How does a small protein take hold of a surface where strand backbone, greasy side chains and charged groups lie side by side? Every polar group it covers gives up water and needs something in return, and every hydrophobic patch needs a partner of the right shape. That is the problem posed by our target, a cupin domain-containing protein from an Armatimonadota bacterium. All the structures here are computed, and each gain or loss in binding is a prediction rather than a measurement.

Here is the target: MTKEYFMSEIHNLYEQIEFPKQGILSKTIHESPSGEVNLFMLPKGEKISGHTSSRDAAVFILRGEADFMLGENWHRVKPGDWFFMEAGLVHALNAVDDLVFMLTLFGS

And here is the starting minibinder, of 83 residues: MKKRIDLGEIEELLRRGDVLEALKMLYRFLRSLGYSEEDAVEILKEVYEEAREEGAPEFDEEMLKKIDPEEFERYLEEKLRRR

The predicted pose of the binder on its target:
């Protein structure tokens, strides 16, 4: 079977930002056996309740501020902040203003 | 081009009674957040039961109540392929 050759793509994530009227919008930026990268847009006031990921993850804040719960502690995050979450860490977030973050999930 | 998941569209689908499409989109959304297959399926079951109590159209739910996550995902894909 002939292997398919995939070209690397350059993504400008700022150009992909759009906000839903209500709720949350996510976009898959990259997906492969080694992991995936998803972009999330939450209008001000939206929340993601406490949960765990089965995979290690990293968050990068592109726009807006949010309160992120990491384990038992809440942190105010802002554009440019990056943090790592081990698989199994309980986390949640509240969008303080219109929020955009990139989520990298490691592994599959 | 890439998967785009709008949580507001999921709620609209549920209101219209398009429960299978809503559950498929919700599954993808939960997975994109890193939920395990098992945890995502448990949430889908809860959403399905709530929709059914509110008068949403029935579909063959017996498979959903007892099926592991991979069978549930396969079941949804088969239902959508047959539309």
């Amino acid at each position: 079977m002939t292997k398919e050759y995939f070209m690397s793509e350059i993504h400008n994530l700022y150009e992909q930002i759009e906000f839903p009227k209500q709720g949350i919008l996510s976009k898959t930026i990259h997906e492969s056996p080694s992991g995936e990268v998803n972009l999330f847009m939450l209008p001000k006031g939206e929340k993601i309740s406490g949960h765990t990921s089965s995979r290690d993850a990293a968050v990068f804040i592109l726009r807006g501020e949010a309160d992120f719960m990491l384990g038992e502690n809440w942190h105010r995050v802002k554009p440019g902040d990056w943090f790592f979450m081990e698989a199994g860490l309980v986390h949640a977030l509240n969008a303080v203003d219109d929020l955009v973050f990139m989520l990298t999930l490691f592994g599959s | 081009m890439k998967k785009r998941i709008d949580l507001g569209e999921i709620e609209e689908l549920l209101r219209r009674g398009d429960v299978l499409e809503a559950l498929k989109m919700l599954y993808r959304f939960l997975r994109s957040l890193g939920y395990s297959e098992e945890d995502a399926v448990e949430i889908l079951k809860e959403v399905y039961e709530e929709a059914r109590e509110e008068g949403a159209p029935e579909f063959d739910e017996e498979m959903l109540k007892k099926i592991d996550p991979e069978e549930f995902e396969r079941y949804l894909e088969e239902k959508l392929r047959r539309r």

In the starting model, the binder's first strand and the beginning of its first helix run along the target, with K3, I5 and L7 making backbone hydrogen bonds to target T28, S26 and I24. Its second helix lays F29 against target I24, and L33 against target F40 and I48. In the following loop, binder G34 bonds to target S53 and S54, while Y35 rests on target H51. Each mutant is built on the best design so far, the current lead, and compared with it. Changes always refer to the binder.

We begin with S32G+F72L, which comes out ahead in the prediction and becomes the current lead. Position 32, in the second helix, keeps its backbone hydrogen bond to target N38, and binder F29 now reaches target F40. Removing the serine side chain may let the helix settle closer. Position 72, in the fifth helix, has no lasting contact before or after, but the changes arrive together and neither can claim the credit.

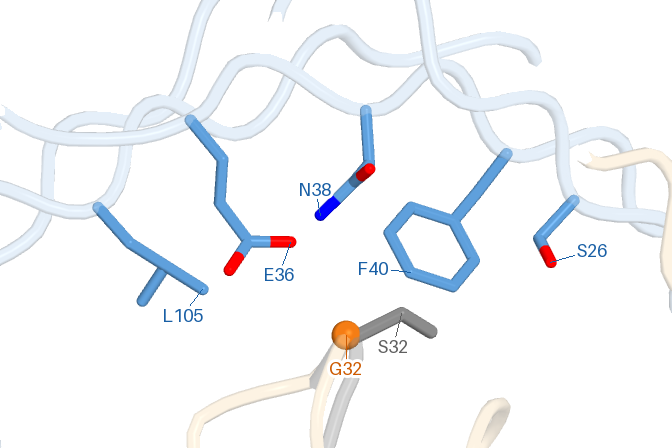
S32G, with the old side chain in gray, the new residue in orange, and target S26, E36, N38, F40 and L105 in blue. Here and below, any dashes link polar atoms that lie close in one sampled model; a bond that most other predictions lack is treated as absent in the text.

I5V+G32S+D39E falls behind in the prediction. The mutant cannot be placed reliably on the target, so we have only the old contacts to reason from. It shortens the strand residue paired with target S26, restores the serine by target N38, and lengthens a third-helix acid that grazes target T52. Serine was compatible with docking in the starting design, so it is unlikely to be the whole explanation.

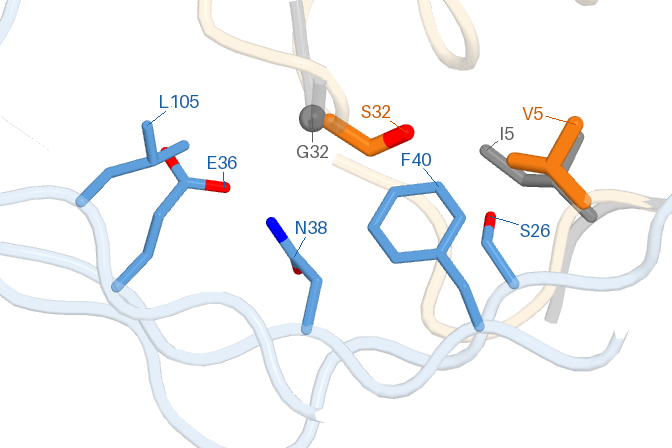
G32S and I5V, with target S26, E36, N38, F40 and L105.

With K65E, the prediction stays about level, and the lead is unchanged. This reverses a charge in the fourth helix, where neither lysine nor glutamate holds a contact with the target.

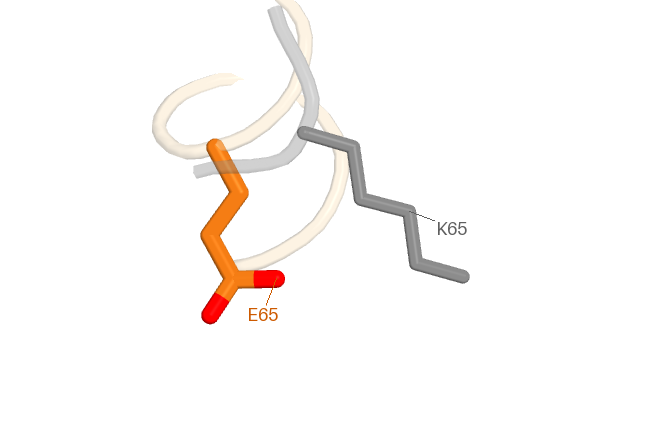
K65E, with no target residue near enough to draw.

F29N comes out far behind in the prediction. In the lead, this second-helix phenylalanine lies against target I24, S26 and F40; with asparagine, no dependable docked arrangement emerges. A small polar amide is a poor substitute for a ring covering hydrophobic side chains, and since this is a single change, it suggests that F29 is an anchor.

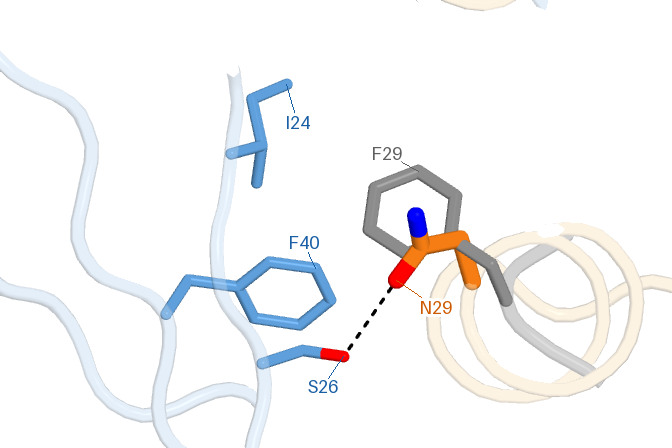
F29N beside target I24, S26 and F40.

The prediction puts I5M behind the lead. Both residues make the same backbone hydrogen bond with target S26, so the contacts do not explain the loss. Perhaps isoleucine, branched close to the backbone, holds the strand in shape better than flexible methionine does.

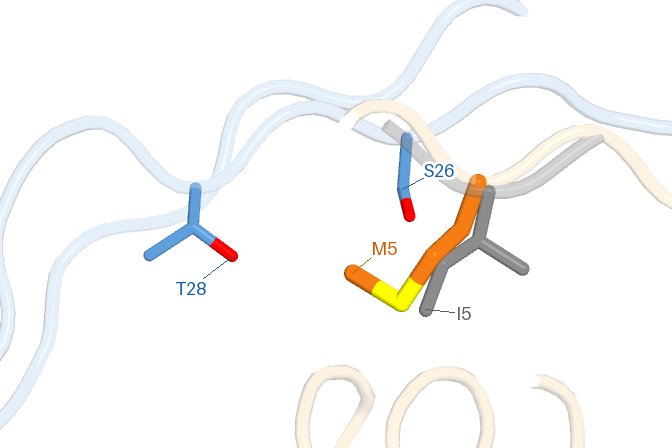
I5M beside target S26 and T28.

K3Y comes out ahead in the prediction and is carried forward. This strand position gives up a salt bridge to target E31, keeps its backbone bond to target T28, and now also rests against that threonine. Its neighbors join in: binder M1 meets target K27, and binder K2 lies against T28 and gains a backbone bond to it. An exposed salt bridge often earns little in water, and the ring plausibly does more by seating the end of the strand.

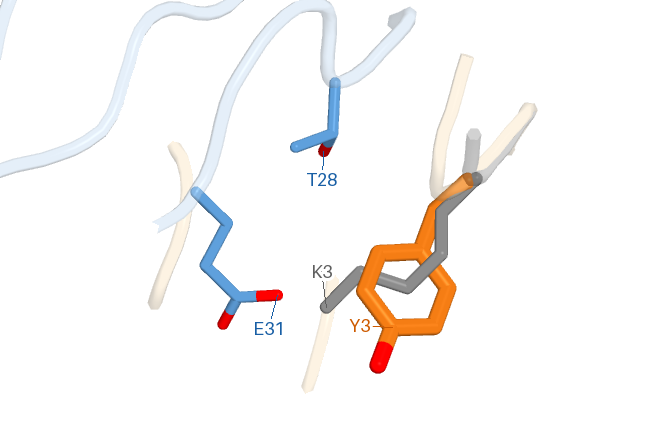
K3Y beside target T28 and E31.

L14I+E37L roughly ties with the lead in the prediction and is not kept. These positions, in the first and third helices, make no persistent contact with the target in either form.

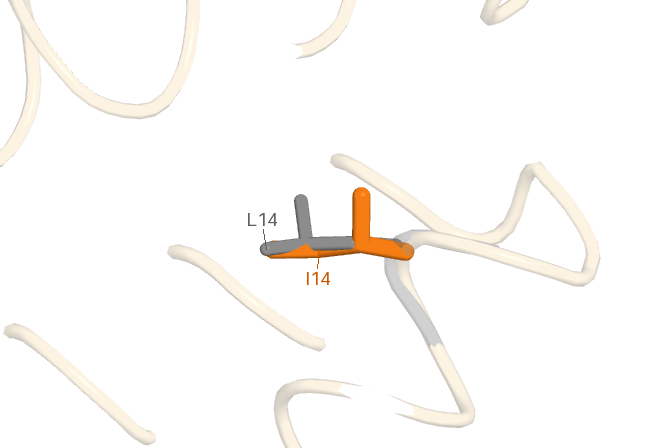
L14I, with no target residue within drawing range.

G34T+Y35N lands far behind in the prediction. The lead's loop bonds to target S53 and S54 through G34 and covers target H51 with Y35, whereas the mutant has no trustworthy placement. Glycine can adopt backbone angles that threonine resists, and asparagine lacks tyrosine's broad aromatic face. Either change, or both, could be responsible.

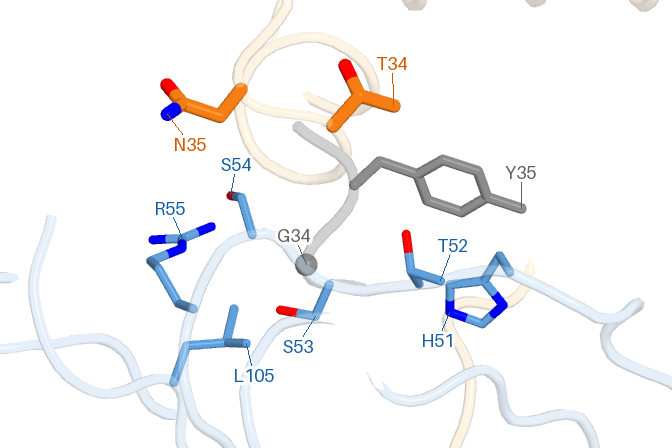
G34T+Y35N laid onto the earlier design's pose, with target H51, T52, S53, S54, R55 and L105.

K24A+E49R+R52V moves ahead in the prediction, and all three changes enter the lead. Position 24 is in the second helix and the other two are in the third. None engages the target consistently, before or after, so the contacts offer no explanation. An effect on the binder's own fold or charge is possible, but we cannot assign it to any one change.

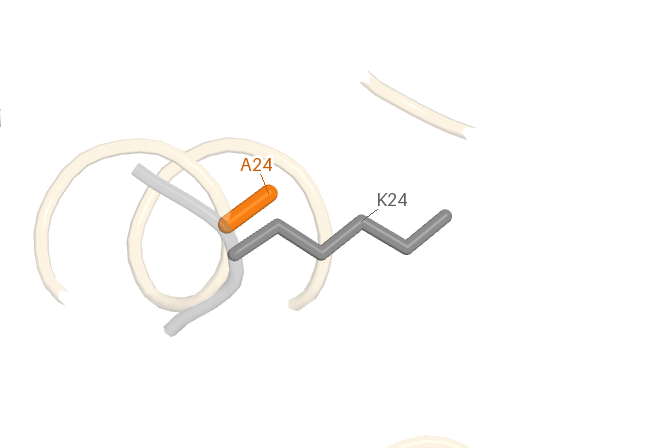
K24A, with no target residue close enough to show.

A56R also comes out ahead in the prediction, giving us a new lead. Neither alanine nor arginine at this loop position keeps a contact with the target, so whatever helps is presumably indirect.

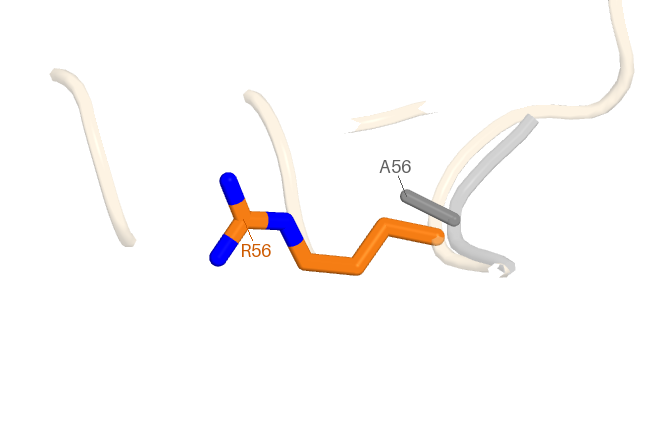
A56R, with no target residue near enough to appear.

For Y3Q, the prediction falls far behind. Glutamine preserves the backbone bond to target T28 but loses the ring's packing there. Next door, binder K2 loses its backbone bond and packing with T28, along with its salt bridge to target E31. Lysine and glutamine have now both fared worse than tyrosine, which suggests that a flat, rigid side chain steadies this stretch in a way that flexible polar ones do not.

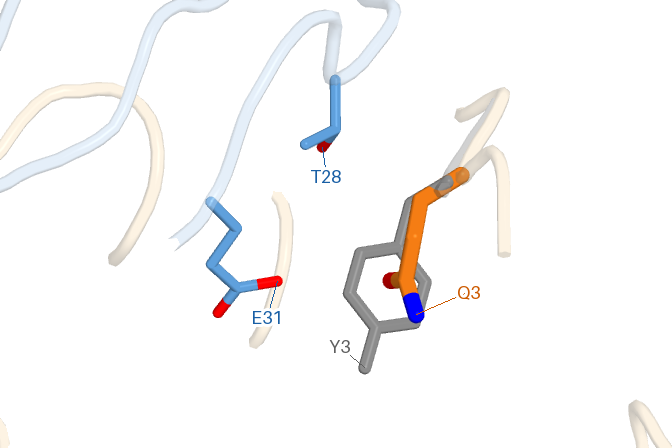
Y3Q beside target T28 and E31.

R31N trails the lead in the prediction. The binder's arginine, in the second helix, sits near the like charge of target R55, yet its backbone makes a hydrogen bond to that same residue. Asparagine removes the repulsion and still bonds to R55, though no longer in the same way. The original backbone bond may matter more than the charge, or asparagine, a weaker helix former, may unsettle the helix.

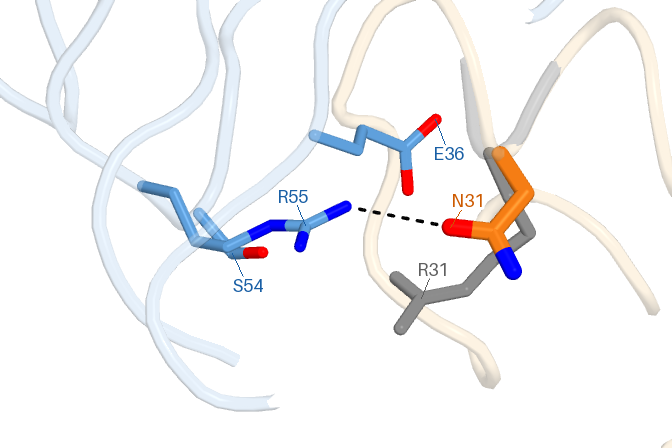
R31N beside target E36, S54 and R55.

R4A+L7F+R28K comes out far behind in the prediction. On the strand, R4 pairs with target E18 and stretches across target L25 and K27; alanine loses the salt bridge and only skims that surface, and binder D6 also lets go of L25. In the second helix, R28 bridges target E31 and E36, while lysine holds only E31. F7 retains leucine's backbone bond and packing with target I24. The lost arginine contacts are the likeliest cause, although no change is tested alone.

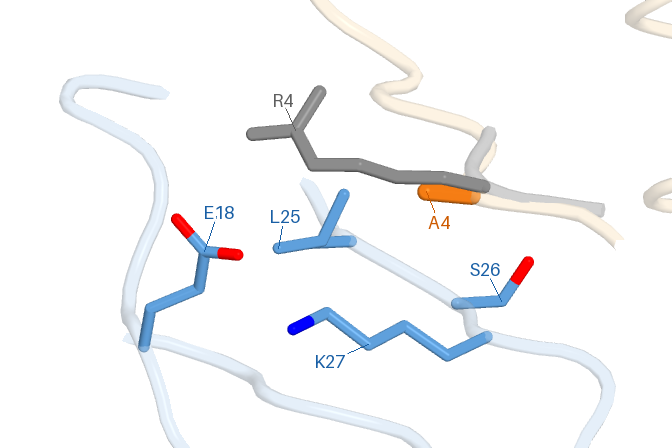
R4A beside target E18, L25, S26 and K27.

The prediction places F29D+G32R+S36H far behind as well, and the model finds no convincing way to dock it. A charge replaces the ring that covers target I24, S26 and F40, a long side chain replaces the glycine by target N38, and histidine replaces a loop serine that just brushes target S54. Given F29N, losing the ring could be enough, though crowding at position 32 may add to the damage.

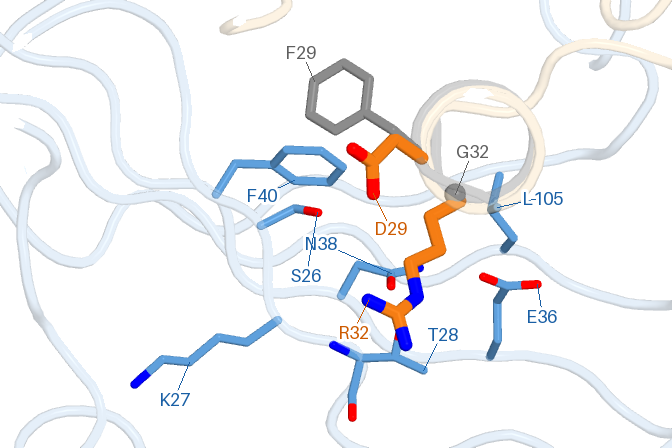
G32R and F29D laid onto the earlier design's pose, with target S26, K27, T28, E36, N38, F40 and L105.

Y3N+R28N+G32E drops far behind in the prediction, and its position on the target is uncertain. It removes both the ring on target T28 and the arginine that pairs with target E31 and E36. It also puts a glutamate where the lead approaches target N38, near the acidic E36. Each is a plausible penalty, and this mutant cannot separate them.

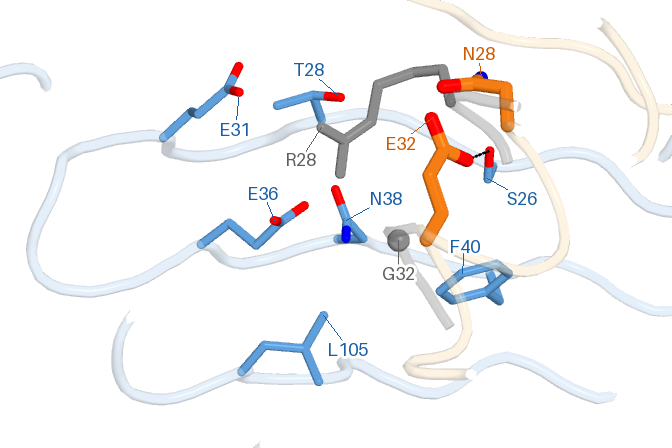
G32E and R28N, with target S26, T28, E31, E36, N38, F40 and L105.

K2F comes out about even in the prediction, so lysine stays. Phenylalanine keeps the strand's backbone bond to target T28, still lies against T28 and E31, and extends to target H30, but it cannot form the salt bridge to E31. Binder R81 now pairs with that glutamate, while binder E73 and E77 bring like charges near it. The gains and losses appear to cancel.

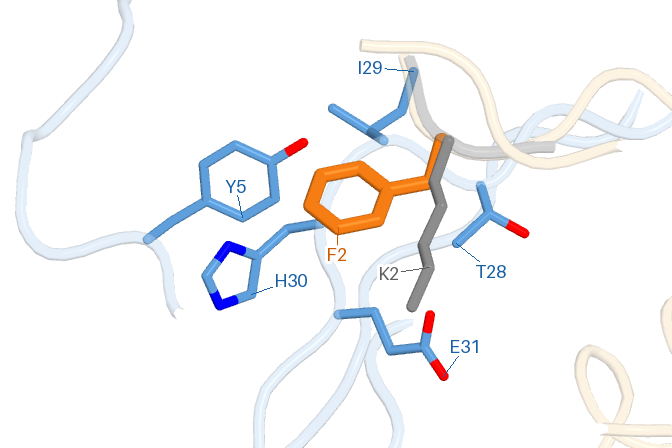
K2F beside target Y5, T28, I29, H30 and E31.

With Y3K+Y35F, the design is far behind in the prediction. Lysine recovers its salt bridge to target E31 and keeps its backbone bond to target T28, but the ring's packing is gone, as is binder K2's backbone bond to T28. In the loop, F35 still rests on target H51. The earlier results at position 3 point to Y3K, although a cost from losing the hydroxyl of Y35 cannot be excluded.

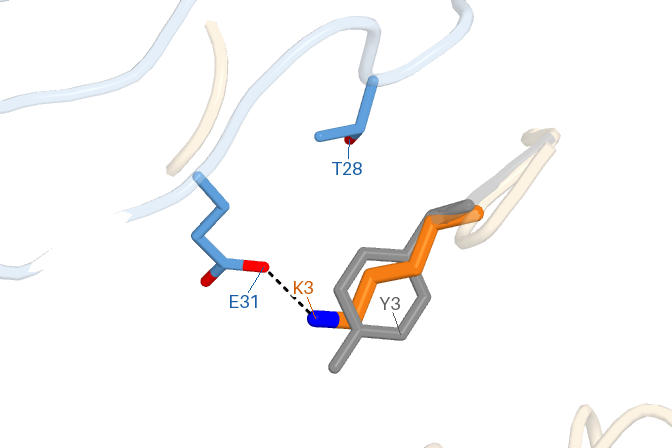
Y3K beside target T28 and E31.

The best design overall is therefore the lead that emerges with A56R, carrying K3Y+K24A+S32G+E49R+R52V+A56R+F72L. It comes out far ahead of the start in the prediction, and its interface is modelled with confidence.

Its sequence is: MKYRIDLGEIEELLRRGDVLEALAMLYRFLRGLGYSEEDAVEILKEVYREAVEEGRPEFDEEMLKKIDPEELERYLEEKLRRR

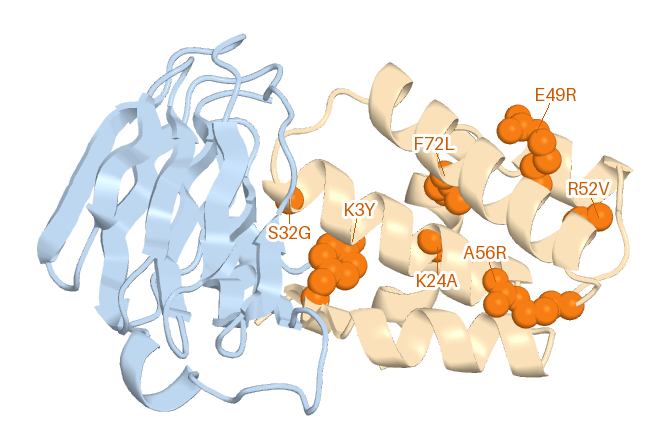
The whole final complex, with the target in pale blue, the binder in pale orange, and side chains that differ from the start as orange spheres.

So what does this target want from a binder? The predictions favor a strand and adjoining helix start that pair backbone to backbone with target T28, S26 and I24. Along that stretch they prefer tyrosine at binder position 3 to lysine or glutamine, and isoleucine at 5 to methionine, while position 2 accepts lysine or phenylalanine. They also favor covering target I24, F40 and I48 with hydrophobic side chains: the ring of binder F29, supported by L33, which is never varied.

On the polar side, the favored design keeps binder R4 against target E18, R28 against target E31 and E36, and R31 beside target R55 despite the like charge. It has glycines at 32 and 34, where its backbone bonds to the target, and an aromatic ring at 35 on target H51. Of these, only R31 is tested alone, so the others are less certain. Positions away from the interface can help too, for reasons the contacts do not reveal. What the predictions warn against is a polar or charged residue at 29, giving up the ring at 3 even for a salt bridge, and, more tentatively, trimming the arginines at 4 and 28 or adding bulk at the two glycines.